Nanobody substitutions against Protein L from Chimaeribacter

A tyrosine on a loop of the target offers both a ring to lean against and a hydroxyl for hydrogen bonding. Around it lie small nonpolar side chains, a short helix and further loops. The target is Protein L from Chimaeribacter, possibly a single domain of it, and the binder is a 119-residue nanobody.

Target sequence: MALYKYENFLRQSRVAAFDVIYDPGAIAVYPGIYRCTSCGDEIAVGSGQRLPELNHRQHYGSVPVRWQLLVYPQLRS

Starting nanobody: QVKLQESGGGLVQPGGSLRLSCASSVPISRFNLMGWYRQAPGKQRELVAGIFINGGTSYADSVKGRFTISRDDAKNTVFLQMNSLTTEDTAVYYCNAESLTPYDADEYWGQGTQVTVSS

Folding the sequences together gives this model.
Amino acid sequence: MALYKYENFLRQSRVAAFDVIYDPGAIAVYPGIYRCTSCGDEIAVGSGQRLPELNHRQHYGSVPVRWQLLVYPQLRS
Amino acid sequence: QVKLQESGGGLVQPGGSLRLSCASSVPISRFNLMGWYRQAPGKQRELVAGIFINGGTSYADSVKGRFTISRDDAKNTVFLQMNSLTTEDTAVYYCNAESLTPYDADEYWGQGTQVTVSS
């Protein structure tokens, strides 16, 4: 689980972007921190980058590597 | 003002098929992600299928291989083709659209359509 110090720097959102489960190799539409649904490992990816298909160093073999958006960065107005 | 209207729900026998439609009052190209949630009595609402503006799709494990989401931008409509239905698919199905940007997050919900799978 990602660490943070100041809760008030984070804002909870309920939009569907956080519910999507991405298959291996899918293109990340949203930049941010993604979580592996099998092992909980967390990675940072840019918009348009491919999510890892294999070997993010947590598991191998038959366990699917799938990703879910954990944190989406916002720009200040 | 954005409005989403679902249709195509109803009663169907196990093994049957239904096609849900979600018509948008605005061009669906405004939304980065559209999709279908469902909620059965006593259960949490879950994302069933989603389709991104770039055409990418995502499905819940429980529906993979049976459900297909698609979009028709000319008709401002998203579809959910549901095949091989079982009683576990009985739920209210909700259309959702969202536009998540670096500056804002907007989301819209339809009113829901009932799908009942029963012999």
């Amino acid at each position: 689980m990602a660490l943070y110090k100041y809760e008030n720097f984070l804002r909870q959102s309920r939009v569907a972007a956080f519910d999507v489960i991405y298959d291996p190799g899918a293109i990340a539409v949203y930049p941010g921190i993604y979580r592996c649904t099998s092992c909980g490992d967390e990675i940072a990816v840019g918009s348009g980058q491919r999510l890892p298909e294999l070997n993010h160093r947590q598991h191998y073999g038959s366990v699917p590597v799938r990703w879910q958006l954990l944190v989406y960065p916002q720009l200040r107005s | 003002q954005v409005k989403l209207q679902e249709s195509g729900g109803g009663l169907v026998q196990p093994g049957g098929s239904l096609r849900l439609s979600c018509a948008s009052s605005v061009p669906i190209s405004r939304f980065n992600l559209m999709g279908w949630y469902r909620q059965a009595p006593g259960k949490q609402r879950e994302l069933v299928a989603g389709i991104f503006i770039n055409g990418g799709t995502s499905y819940a494990d429980s529906v993979k291989g049976r459900f297909t989401i698609s979009r028709d931008d000319a008709k401002n409509t998203v579809f959910l083709q549901m095949n091989s239905l079982t009683t576990e698919d009985t739920a209210v199905y909700y259309c959702n659209a969202e536009s998540l940007t670096p500056y804002d997050a907007d989301e819209y919900w339809g009113q829901g359509t009932q799908v009942t799978v029963s012999s």

All structures and outcomes here come from computer prediction, and none is measured. Numbering is sequential along each chain, not by an antibody scheme. Each round makes substitutions in the nanobody and compares the result with the working design, the best so far.

Round 1. Ser58Leu replaces a CDR2 serine that hydrogen-bonds to the backbone of target Ile21. Pro102Trp replaces a CDR3 proline that rests on target Leu75 and bonds through its backbone to Gln74 and Leu75. The variant underperforms in silico and has no reliable placement on the target. Leucine lacks serine's hydroxyl and tryptophan lacks proline's rigidity, so either could be responsible.

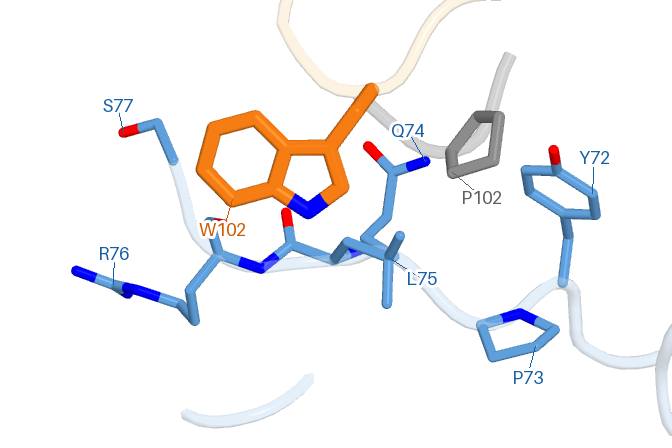
Pro102Trp, overlaid on the earlier pose beside target Gln74 and Leu75, with the old side chain gray, the new one orange and target residues blue. Dashes in these pictures mark polar contacts in a single prediction; a bond that most other predictions lack is treated as absent in the text.

Round 2. Leu33Trp alters a CDR1 contact with target Ala16 and Val20, while Phe52Val removes a CDR2 ring lying against target Val20, Tyr22, Val29 and Tyr30. Predicted affinity is lower, and the binding geometry is uncertain. Tryptophan may crowd the helix, or valine may be too short to reach the nonpolar patch.

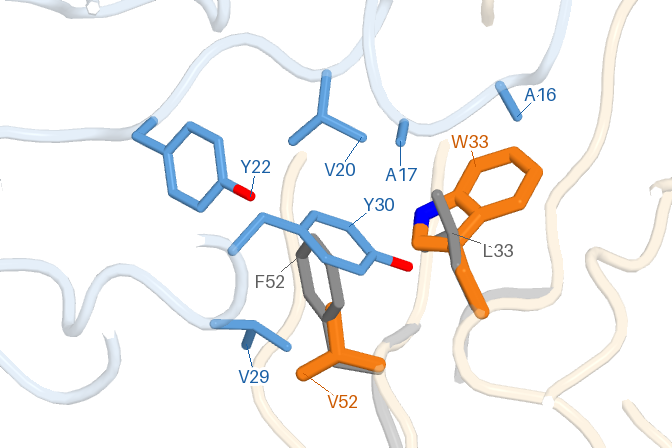
Leu33Trp and Phe52Val, overlaid on the earlier pose among target Ala16, Val20, Tyr22, Val29 and Tyr30.

Round 3. Tyr103Phe takes the hydroxyl off a CDR3 ring that touches target Leu75. Predicted affinity is essentially unchanged, and the substitution is not kept. Phenylalanine still meets Leu75, although the nanobody's Pro102 loses its bond to target Gln74. The hydroxyl appears to contribute little.

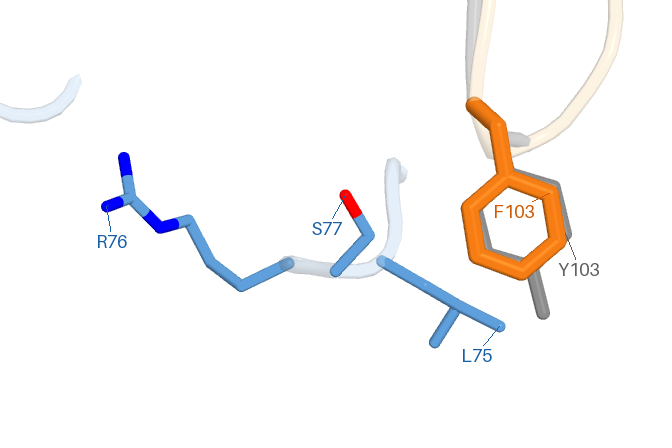
Tyr103Phe beside target Leu75, Arg76 and Ser77.

Round 4. Phe52Leu puts a smaller, aliphatic side chain where the ring meets target Val20, Tyr22, Val29 and Tyr30. The modelled interaction gets stronger, and this becomes the working design. Leu52 retains Tyr22 and Val29, and the nanobody's Glu107 gains a hydrogen bond to the backbone of target Ala16. Its Leu47 loses target Val20, and the Pro102 bond to Gln74 goes. The contacts alone do not explain the gain, though flexible leucine may seat more easily than a flat ring.

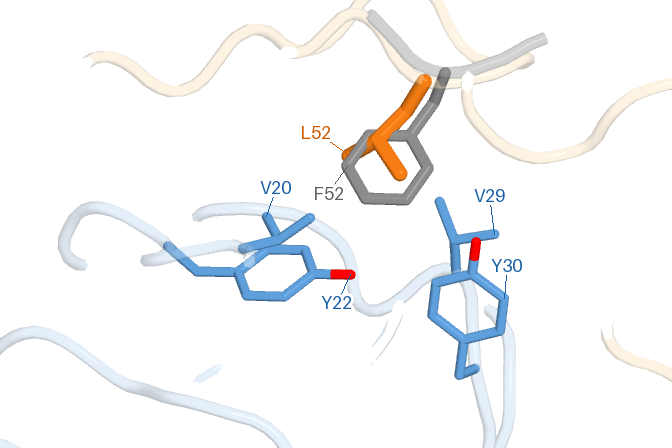
Phe52Leu among target Val20, Tyr22, Val29 and Tyr30.

Round 5. Leu33Thr shortens the side chain against target Ala16 and Val20, and Tyr103Arg puts a positive charge in place of the ring on target Leu75. Predicted affinity decreases sharply, with no dependable pose. Threonine probably covers the nonpolar surface poorly, while arginine could be repelled by target Arg76. Their effects cannot be separated.

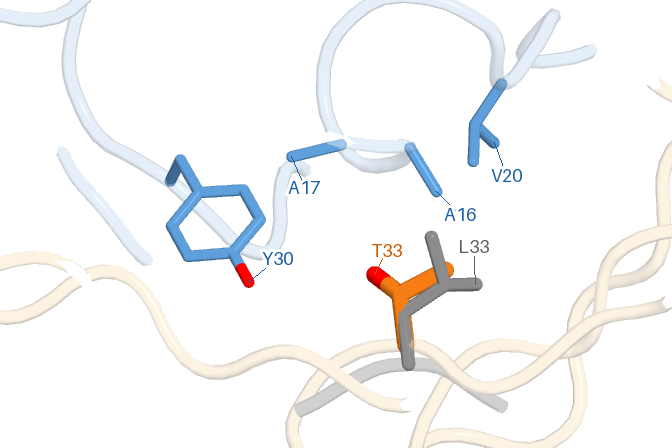
Leu33Thr near target Ala16, Ala17, Val20 and Tyr30.

Round 6. Asn32Asp charges a CDR1 residue touching target Tyr30. Thr101Asn changes a CDR3 residue whose backbone bonds to target Tyr72. The pair underperforms in silico. Asp32 now hydrogen-bonds to Tyr30, and the Asn101 backbone also reaches Gln74. However, the nanobody's Glu98 trades its Tyr30 bond for contacts with target Val15 and Ala16, Glu107 loses its Ala16 bond, and Leu100 leaves target Ala17. The two acids at 32 and 98 may compete for Tyr30, so that bonds are exchanged with no net benefit.

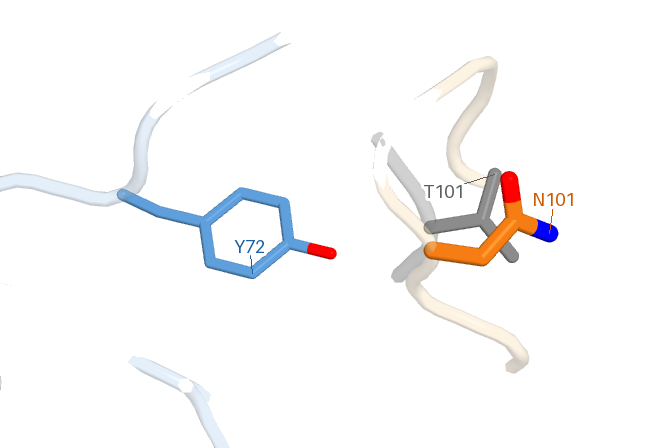
Thr101Asn next to target Tyr72.

Round 7. Asn54Val replaces a CDR2 residue that only grazes target Ile27 and Val29, and Tyr103Phe again alters the ring on target Leu75. Predicted affinity is much lower, and the complex is poorly defined. Tyr103Phe was neutral in round 3, albeit with Phe52 present, so suspicion falls on valine. Asparagine can adopt turn geometries that valine resists, and may be shaping CDR2.

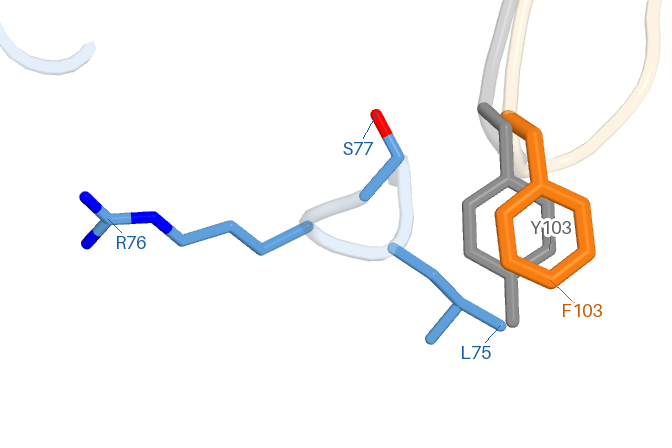
Tyr103Phe with target Leu75, Arg76 and Ser77.

Round 8. Leu52Tyr brings a ring, now with a hydroxyl, to the position touching target Tyr22 and Val29. Pro102Trp replaces the proline that lies against target Leu75 and bonds to its backbone. The modelled interaction gets far weaker, and no trustworthy arrangement emerges. Pro102Trp is shared with round 1, which makes it suspect, but a hydroxyl in the nonpolar patch could also be costly.

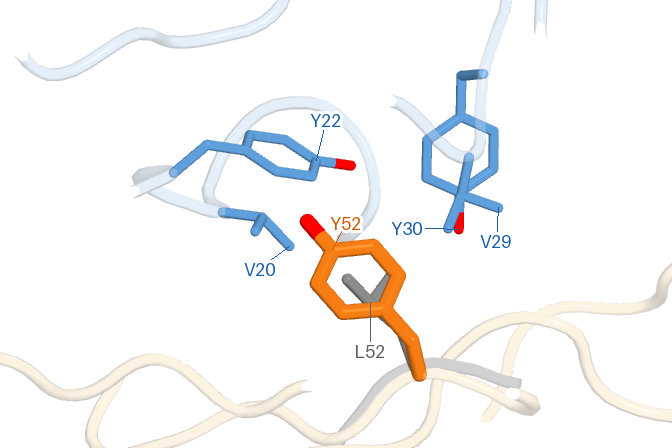
Leu52Tyr, overlaid on the earlier pose among target Val20, Tyr22, Val29 and Tyr30.

Round 9. Ser58Ala removes just the hydroxyl that bonds to the backbone of target Ile21. Predicted affinity decreases steeply, and the nanobody's position becomes uncertain. With nothing else changed, this hydrogen bond looks like an anchor for CDR2, consistent with the leucine variant in round 1.

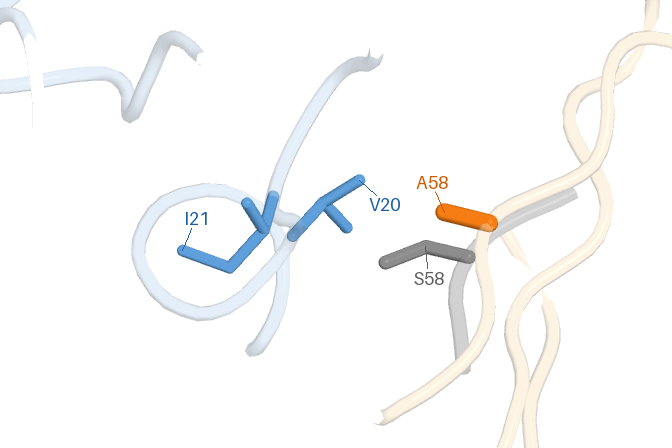
Ser58Ala beside target Val20 and Ile21.

Round 10. Ser58Ala, at the Ile21 hydrogen bond, is now paired with Ala105His, at a CDR3 position that just brushes target Val15. Predicted affinity is lower than the working design's. Ala58 only skims target Val20 and Ile21, while His105 touches Val15 and hydrogen-bonds to target Arg11. The nanobody's Leu47 regains target Val20, and Leu100 loses Ala17 but gains a backbone bond to Tyr72. The drop is smaller than in round 9, so histidine may partly compensate for the missing hydroxyl.

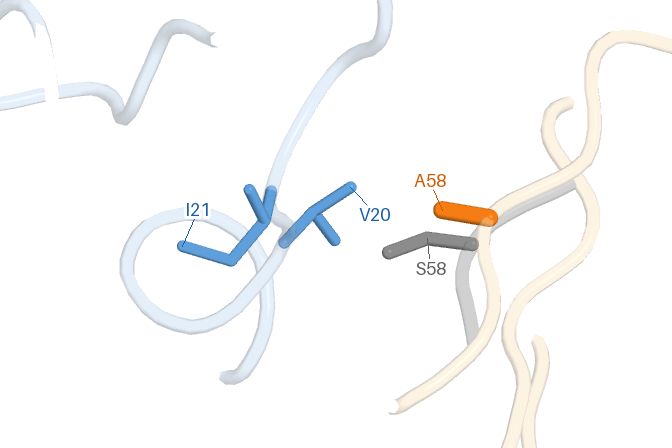
Ser58Ala facing target Val20 and Ile21.

Round 11. Two CDR3 acids change. Glu98Leu replaces a hydrogen-bond partner of target Tyr30, and Glu107Ser replaces a residue that touches target Val15 and bonds to the Ala16 backbone. The variant outperforms the working design in silico, and both substitutions carry forward. Leu98 lies against target Val15, Ala16 and Ala17, while Ser107 makes no lasting contact. The nanobody's Asn32 takes over the Tyr30 bond, and Leu100 withdraws from Val15 and Ala17. This nonpolar stretch plausibly prefers hydrocarbon to carboxylates, which are costly to strip of water, though neither substitution is tested alone.

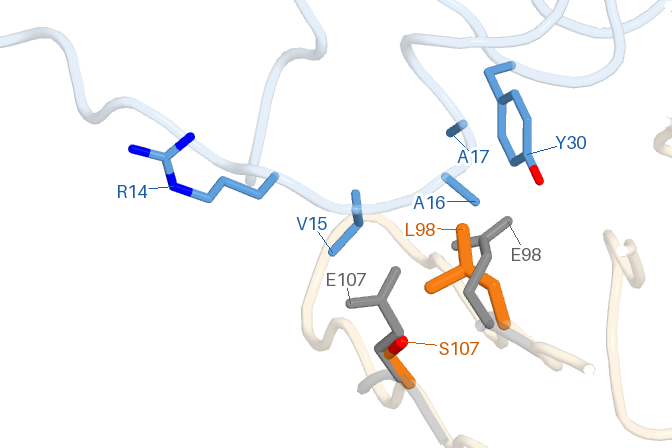
Glu98Leu and Glu107Ser near target Val15, Ala16, Ala17 and Tyr30.

Round 12. Thr101Ile and Pro102Lys change neighbours whose backbones bond to target Tyr72 and Leu75, respectively; the proline ring also touches Leu75. Predicted affinity is far lower, with no well-determined pose. Backbone bonds depend on loop shape, so losing proline's constraint is a plausible cause, although the bulkier isoleucine may contribute.

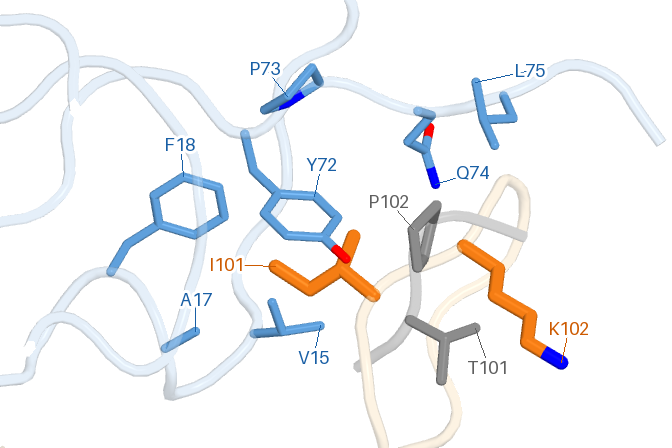
Thr101Ile and Pro102Lys, overlaid on the earlier pose along target Tyr72, Pro73, Gln74 and Leu75.

Round 13. Asn32Thr changes the residue that touches and hydrogen-bonds to target Tyr30. Tyr103Ser removes the ring now contacting target Leu75 and Ser77. Predicted affinity increases, and both substitutions enter the working design. Thr32 preserves both interactions with Tyr30, Ser103 has no consistent partner, and the nanobody's Asn54 settles against target Val29. Threonine's hydroxyl and methyl may suit a tyrosine well, and the ring at 103 seems dispensable, but the gain belongs to the pair.

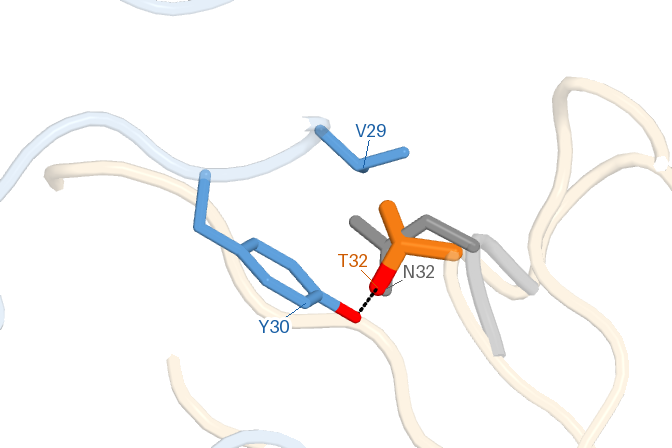
Asn32Thr beside target Val29 and Tyr30.

Round 14. Leu52Pro replaces a leucine that now reaches target Val20, Tyr22, Val29 and Tyr30, and Ser103Pro replaces a serine with no regular contact. The modelled interaction weakens greatly, leaving the geometry unresolved. Proline at 52 offers less nonpolar reach and may distort the start of CDR2, while a second proline after Pro102 could bend CDR3 unfavorably.

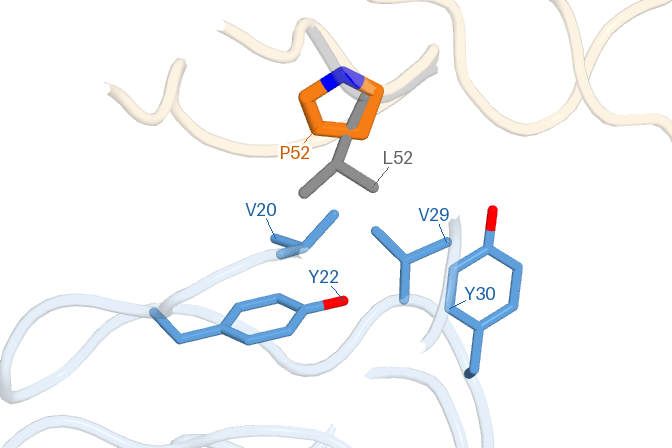
Leu52Pro, overlaid on the earlier pose among target Val20, Tyr22, Val29 and Tyr30.

Round 15. Leu33Met changes the contact with target Ala16 and Val20, and Leu100Ile changes the CDR3 contact with target Tyr30 and Tyr72. The variant underperforms in silico by a wide margin. Both new residues keep the same partners, and only the nanobody's Leu52 loses a contact, with Tyr30. That hardly explains so large a drop; side-chain shape may matter at one or both positions.

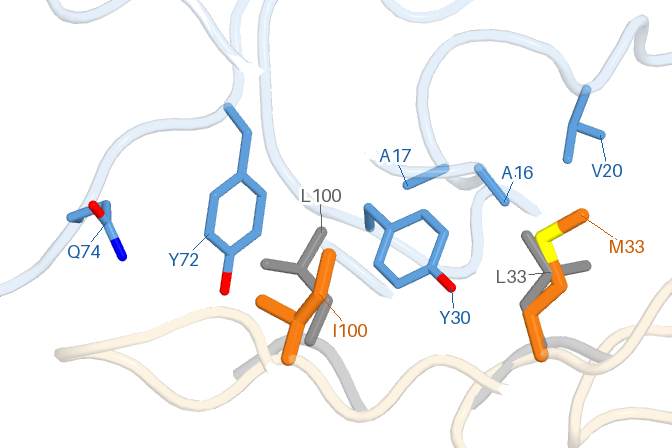
Leu33Met and Leu100Ile near target Ala16, Val20, Tyr30 and Tyr72.

Round 16. Leu98Phe enlarges the residue against target Val15 and Ala17, and Ala105Met lengthens one that lightly touches target Gln74. Predicted affinity decreases substantially. Phe98 keeps both partners and Met105 reaches Val15, while the nanobody's Asn54 loses target Val29. The contacts give no clear cause, though added bulk around Val15 could shift the nanobody.

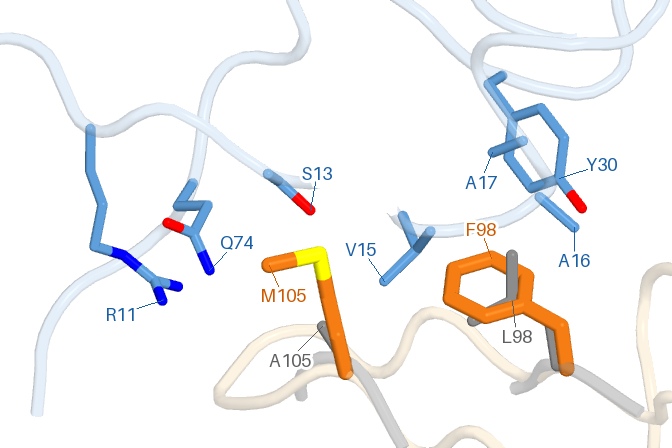
Leu98Phe and Ala105Met around target Val15, Ala17, Tyr30 and Gln74.

Round 17. Leu98Ile moves the branch point of the side chain touching target Val15 and Ala17. The modelled interaction gets much weaker, and no credible pose is found. Size and nonpolar character are preserved, so shape is the likely cause: branching next to the backbone may fit poorly here or disturb CDR3.

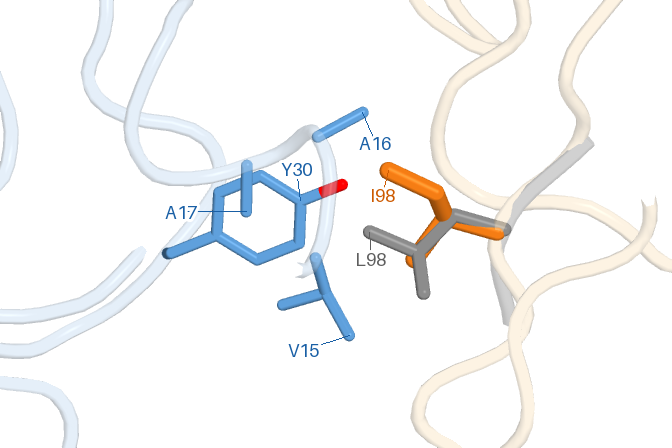
Leu98Ile, overlaid on the earlier pose near target Val15, Ala16, Ala17 and Tyr30.

The best design overall is that of round 13, carrying Asn32Thr, Phe52Leu, Glu98Leu, Tyr103Ser and Glu107Ser. It far outperforms the starting nanobody in silico, and its interface is predicted with confidence.

Final nanobody: QVKLQESGGGLVQPGGSLRLSCASSVPISRFTLMGWYRQAPGKQRELVAGILINGGTSYADSVKGRFTISRDDAKNTVFLQMNSLTTEDTAVYYCNALSLTPSDADSYWGQGTQVTVSS

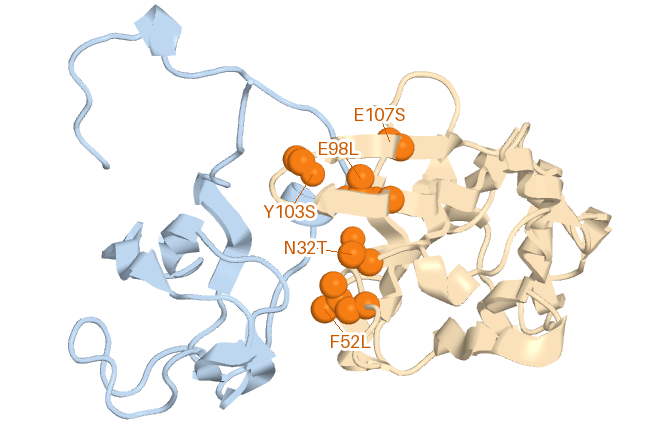
The final complex, with the target pale blue, the nanobody pale orange and side chains that differ from the start as orange spheres.

Against this target, the predictions favor closely fitted, medium-sized nonpolar side chains. Leucine at nanobody position 52 covers target Val20, Tyr22, Val29 and Tyr30, and leucine at 98 covers Val15 and Ala17. Leu33 meets target Ala16 and Val20, and Leu100 meets Tyr30 and Tyr72, although these two are only ever changed in pairs.

The favored polar contacts are Ser58 to the backbone of target Ile21, a neutral partner such as Thr32 for Tyr30, and the backbone bonds from Thr101 and Pro102 to target Tyr72 and Leu75. Asn54 appears worth keeping, while serine suffices at 103 and 107. In the framework, Tyr37 bonds to target Asp19, Leu47 touches it, and Asp61 forms a salt bridge with Arg66. These remain untested, as does Lys64, which sits near the like-charged Arg66.

The predictions argue most directly against removing the Ser58 hydroxyl, placing isoleucine at 98 or restoring phenylalanine at 52. Paired substitutions also caution against replacing Pro102, crowding target Val15 and clustering acids near Tyr30.